The binder covers a largely hydrophobic surface of an SRPBCC family protein from Myxococcota, where helices and loops present aliphatic and aromatic side chains. All structures and binding outcomes here are computed predictions, and none has been measured.

Target: MDIKADVTLAFPLDRVFSAYRDRLSEVTEHLPNIRRIQVLSREDAGDVVHLVNEWTGGGDIPKAALAVLKESMLRWTDYATWTTSTRSVAWRTEVGAFPGVVKSSGTNRFVEVPSGTRLEIRGTLVCDAAKLPGVPRLLAGGINPVVEKFLVGQVSVNSVEVAKALGKLLERDAARPS

Starting binder, 72 residues in three helices: GEPAYKLFMEVIEFLKNGEMTPKDVEEELKKAQKYEEEIESDDDDDEESEELKYFLAFIAALLFFFLQFQKQ

Each variant is built from the reference, meaning the best design so far, initially the starting binder. Residues belong to the binder unless marked as the target's.

Phe8Leu+Leu15Glu versus the reference: predicted weaker, with no reliable bound structure. On helix 1, Phe8 lies against target Val135 and Ile143, and Leu15 against target Phe150. Shrinking one and charging the other plausibly undermines this hydrophobic face.

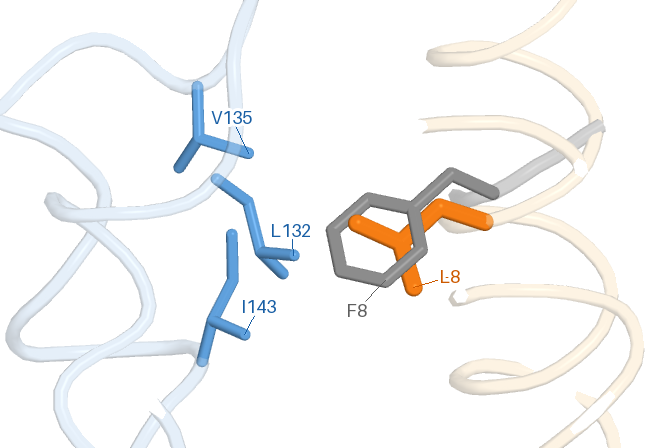
Phe8Leu, overlaid on the reference pose near target Leu132, Val135 and Ile143, with the old side chain gray, the new one orange and target residues blue. Dashes in these pictures mark polar contacts in a single prediction; the text follows the consensus of the predictions, so the two can differ.

For Lys30Glu+Phe69Arg, predicted binding improves, making this the reference. Near the end of helix 3, Phe69 contacts the polar target residues Gln154 and Asn158. Arginine instead rests on target Phe150 and Gly153 and hydrogen-bonds to the Phe150 backbone, so a long donor may suit this edge. Position 30, on helix 2, only grazes target Ala64 either way, though its charge reversal could also contribute.

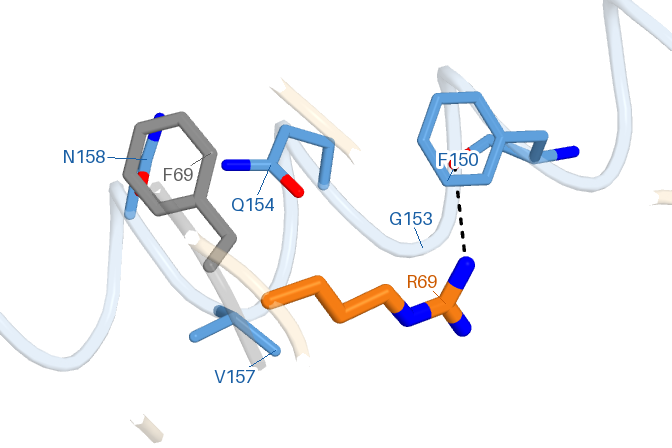
Phe69Arg with target Phe150, Gly153, Gln154 and Asn158.

The Glu51Ala+Tyr54Ala variant is predicted to be the weaker binder. Early in helix 3, both original side chains cover target Pro133. Ala51 hardly reaches it, and Ala54 keeps only target Phe98, suggesting that alanines leave these loops poorly covered.

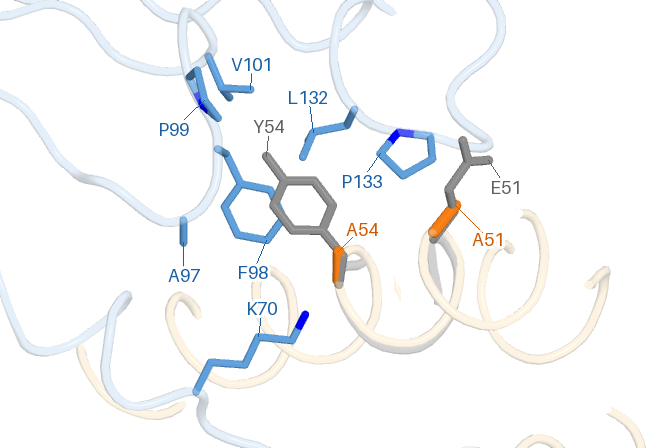
Tyr54Ala and Glu51Ala with target Phe98 and Pro133.

Tyr5Thr+Lys16Gln probably leaves the binder holding less tightly. Tyr5, early in helix 1, reaches target Val135 and Pro136, whereas threonine merely brushes target Gly134. Gln16 preserves the lysine's contact with target Val146, so the missing ring is the likelier cause.

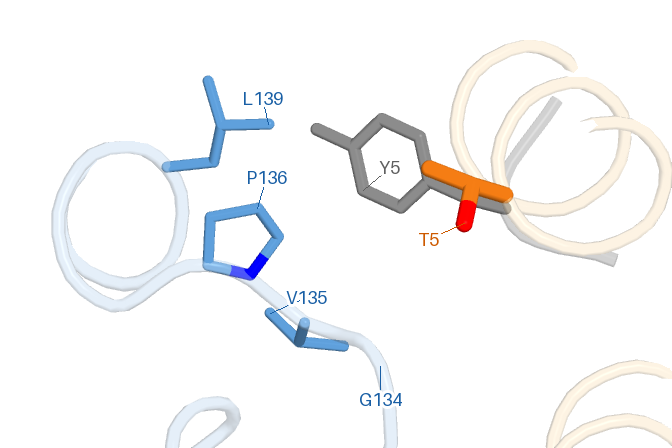
Tyr5Thr with target Gly134, Val135 and Pro136.

Set against the reference, Lys16Ile+Phe55Tyr+Lys71Tyr is computed to be far inferior, and its placement is uncertain. Phe55 sits against target Leu132, Pro133 and Val135, where an added hydroxyl might not fit. The variant also removes positive charges beside target Val146 and Asp60, so the cause remains open.

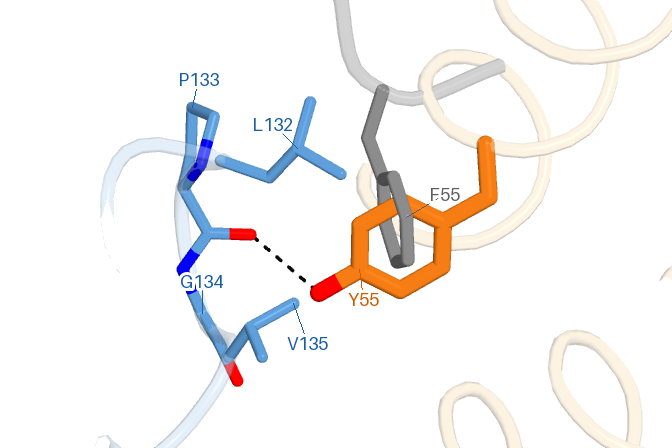
Phe55Tyr with target Leu132, Pro133 and Val135.

Ile12Glu+Phe64Leu versus the reference: predicted much weaker, without a trustworthy pose. Ile12 nestles against target Ile143 and Val146, a costly place to bury a carboxylate. On helix 3, Phe64 spans target Gly58, Ile61, Pro62, Leu69 and Leu74, and leucine offers less surface. This pair alone cannot separate the effects.

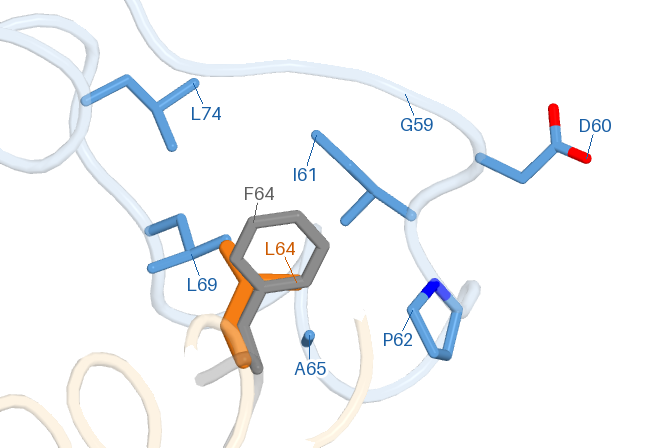
Phe64Leu with target Ile61, Pro62, Leu69 and Leu74.

For Glu36Gln+Phe58Tyr, predicted binding deteriorates sharply, and no convincing complex emerges. Glu36, on helix 2, only skims target Ala67 and Val68. Phe58 is surrounded by target Phe98, Val101 and Leu132, so the more likely problem is a hydroxyl entering a nonpolar pocket.

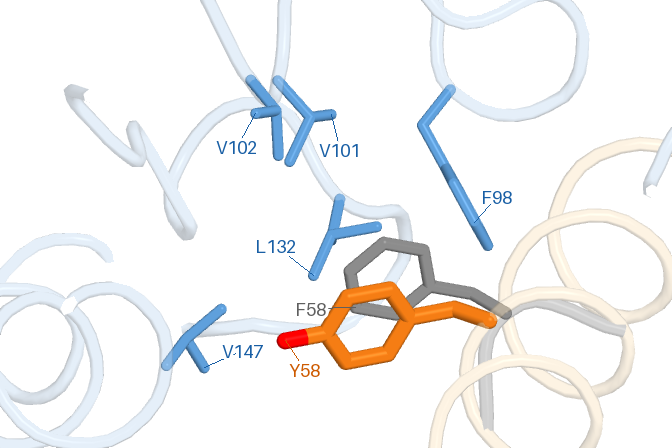
Phe58Tyr with target Phe98, Val101 and Leu132.

The Gln33Lys+Phe64Leu variant is predicted to be the stronger binder and becomes the reference. On helix 2, Lys33 extends the glutamine's contact with target Ala67 to target Ala64. Leu64 retains only target Ile61, while Phe58 gains target Val102 and Phe65 gains target Leu151, perhaps through slight reseating. Leucine is thus tolerated here, which points to Ile12Glu in the earlier loss.

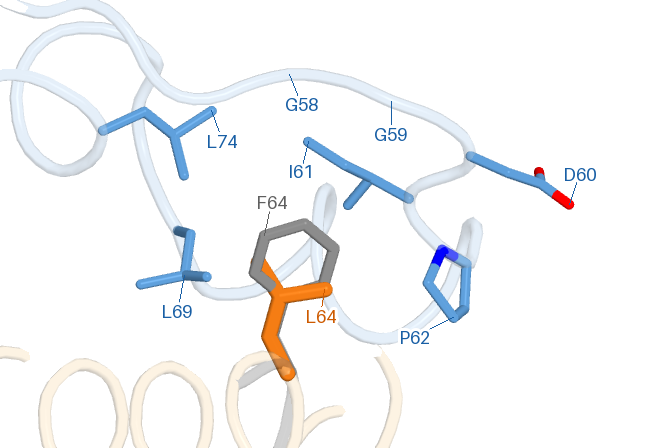
Phe64Leu with target Ile61, Pro62, Leu69 and Leu74.

Tyr5Ile+Leu29Ala probably leaves the binder holding far less tightly, with no dependable pose. The ring against target Val135 and Pro136 goes again, and helix 2 loses the leucine covering target Pro62 and Ala65. Shortening side chains at two separate sites may sacrifice too much packing.

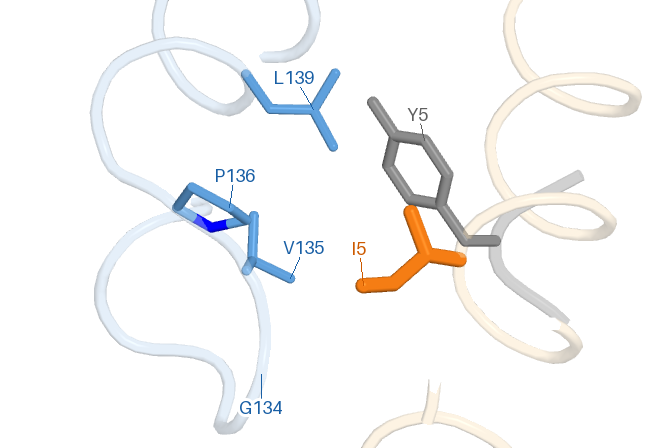
Tyr5Ile with target Val135 and Pro136.

Set against the reference, Ile12Tyr+Lys33Arg is modelled as far inferior. Arg33 keeps the lysine's partners, and Tyr12 keeps target Ile143 and Val146 while hydrogen-bonding to the backbone of target Gly142. However, Tyr5 and Phe8 both lose target Val135, and Phe8 also loses target Leu132. The bulky ring may displace helix 1, costing more than its hydrogen bond returns.

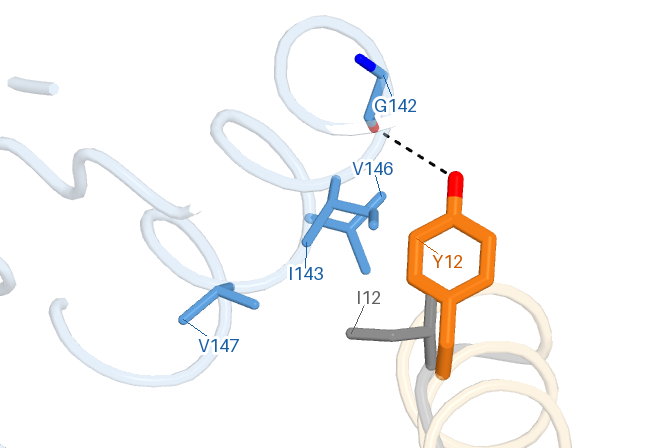
Ile12Tyr with target Gly142, Ile143 and Val146.

Leu62Ala+Gln72Tyr versus the reference: predicted much weaker, with no reliable docking position. Leu62, midway along helix 3, presses on target Phe150, and alanine would likely leave a gap. The terminal Gln72 only brushes target Asn33, Val157 and Asn158, though a ring could crowd them.

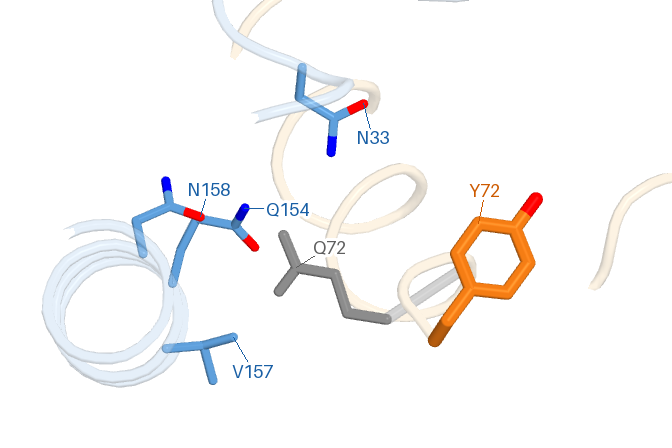
Gln72Tyr, overlaid on the reference pose near target Asn33, Val157 and Asn158.

For Glu36Asp+Ala60Ser+Phe66Tyr, predicted binding deteriorates greatly. Asp36 now touches target Val68, Ser60 loses that residue but keeps target Leu69, and Tyr66 still meets target Phe150. Tyr5, Phe8 and Phe55 also lose contacts with the target's Leu132–Val135 loop. Each replacement puts a polar group near nonpolar surface, a plausible cost, but none is isolated.

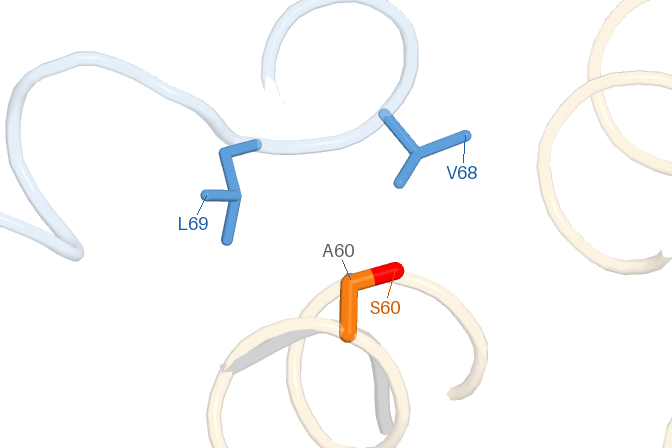
Ala60Ser with target Val68 and Leu69.

The Glu51Lys+Phe55Gln variant is predicted to be neither stronger nor weaker, so the reference stays. Lys51 contacts target Pro133 as the glutamate does. Gln55 trades the ring's packing for hydrogen bonds to the backbone of target Pro133 and Gly134. Polarity seems acceptable here when it finds partners.

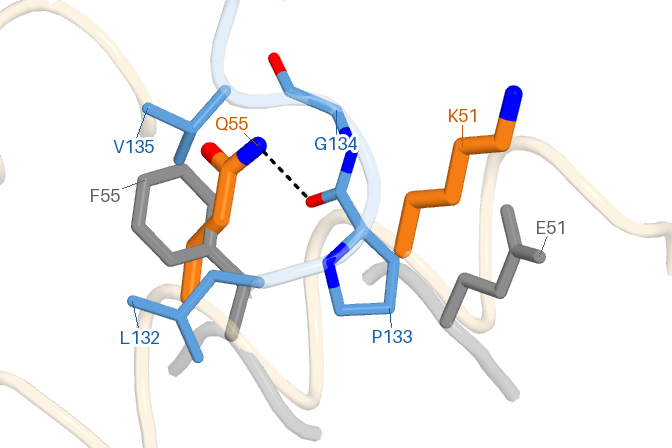
Phe55Gln and Glu51Lys with target Pro133, Gly134 and Val135.

Phe55Ile+Ala61Met probably leaves the binder holding more tightly, and both replacements carry forward. Ile55 keeps only target Leu132, while Tyr5 shifts onto target Pro133 and Gly134, hydrogen-bonding to the Pro133 backbone. Ala61 scarcely reaches target Leu69 and Phe98, whereas methionine settles against Phe98. Filling that space and refitting the loop could both help.

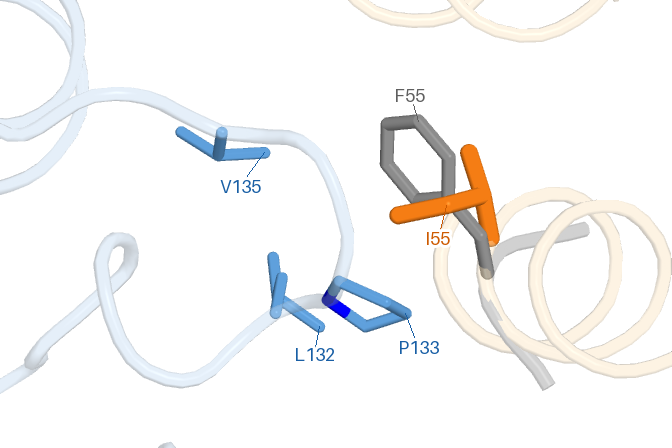
Phe55Ile with target Leu132, Pro133 and Val135.

Set against the reference, Glu36Phe+Tyr54Met+Phe65Met is computed to be superior and takes its place. Phe36 turns a glancing contact into packing on target Val68. Met54 keeps target Phe98 but exchanges target Leu132 and Pro133 for target Met73. Met65 retains target Phe150, Leu151 and Gln154, adding a backbone hydrogen bond with the last. Tyr5 now bonds to the backbone of target Gly134 and, with Met9, reaches target Leu139. Flexible hydrophobic side chains may fit better, although the credit cannot be divided.

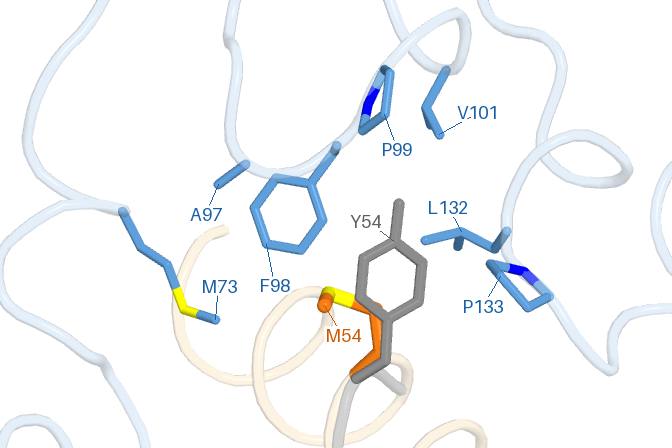
Tyr54Met with target Met73, Phe98, Leu132 and Pro133.

Leu62Tyr+Phe66Pro versus the reference: predicted much weaker, without a credible bound structure. Leu62 now fits against target Val147 and Phe150, where tyrosine may be too large. Proline removes the Phe66 ring from target Phe150 and, lacking a backbone NH, is likely to distort helix 3.

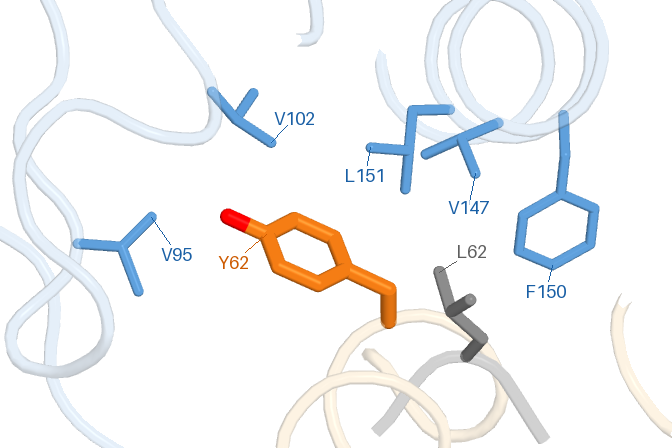
Leu62Tyr with target Val147 and Phe150.

For Met61Val+Gln72Thr, predicted binding persists essentially unchanged, and the reference is kept. Met61 by now contacts target Leu69, Met73 and Leu74, while valine touches target Phe98 instead. Thr72, like the glutamine, is marginal, grazing target Asn33. Position 61 apparently accepts more than one hydrophobic shape.

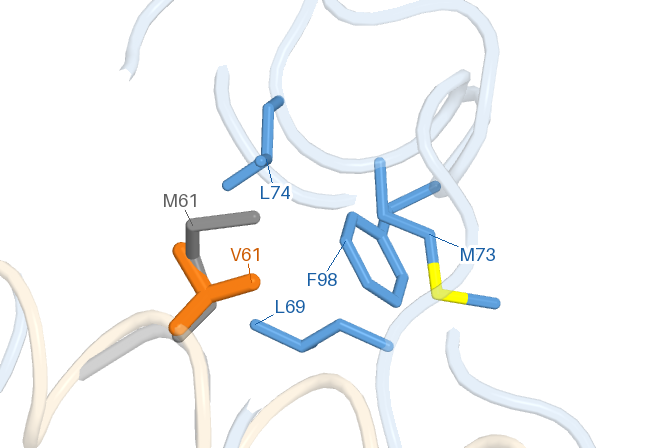
Met61Val with target Leu69, Met73, Leu74 and Phe98.

The best design carries Lys30Glu+Gln33Lys+Glu36Phe+Tyr54Met+Phe55Ile+Ala61Met+Phe64Leu+Phe65Met+Phe69Arg. It has a confidently modelled interface and is predicted to bind far better than the starting binder.

Final binder: GEPAYKLFMEVIEFLKNGEMTPKDVEEELEKAKKYFEEIESDDDDDEESEELKMILAFIAMLLLMFLQRQKQ

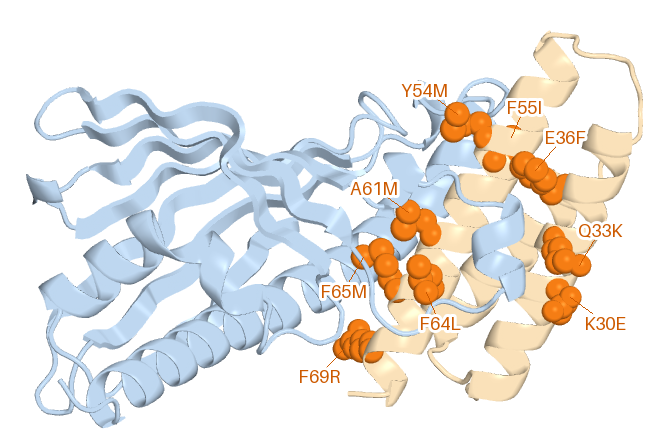
The final complex, with the target pale blue, the binder pale orange and side chains that differ from the start as orange spheres.

The predictions favor a closely fitted hydrophobic face, though every replacement comes with others, so preferences at single positions are inferences. Helix 3 supplies the center: Phe58 in the pocket by target Phe98, Leu62 and Phe66 on target Phe150, and a small nonpolar Ala60 by target Val68 and Leu69. Aliphatic side chains or methionine serve well at 54, 55, 61, 64 and 65. Helix 1 favors aromatics at 5 and 8, compact Ile12 against target Ile143 and Val146, and nonpolar Leu15. Helix 2 contributes Leu29, Lys33 and Phe36 along the target's Pro62–Val68 stretch.

Polar groups fit best at the rim, where Tyr5 and Gln68 bond to target backbone and Lys71 forms a salt bridge with target Asp60. The predictions argue against charges or unpaired hydroxyls on the nonpolar face, tyrosine at 12 or 62, trimming packed side chains to alanine, and proline within helix 3.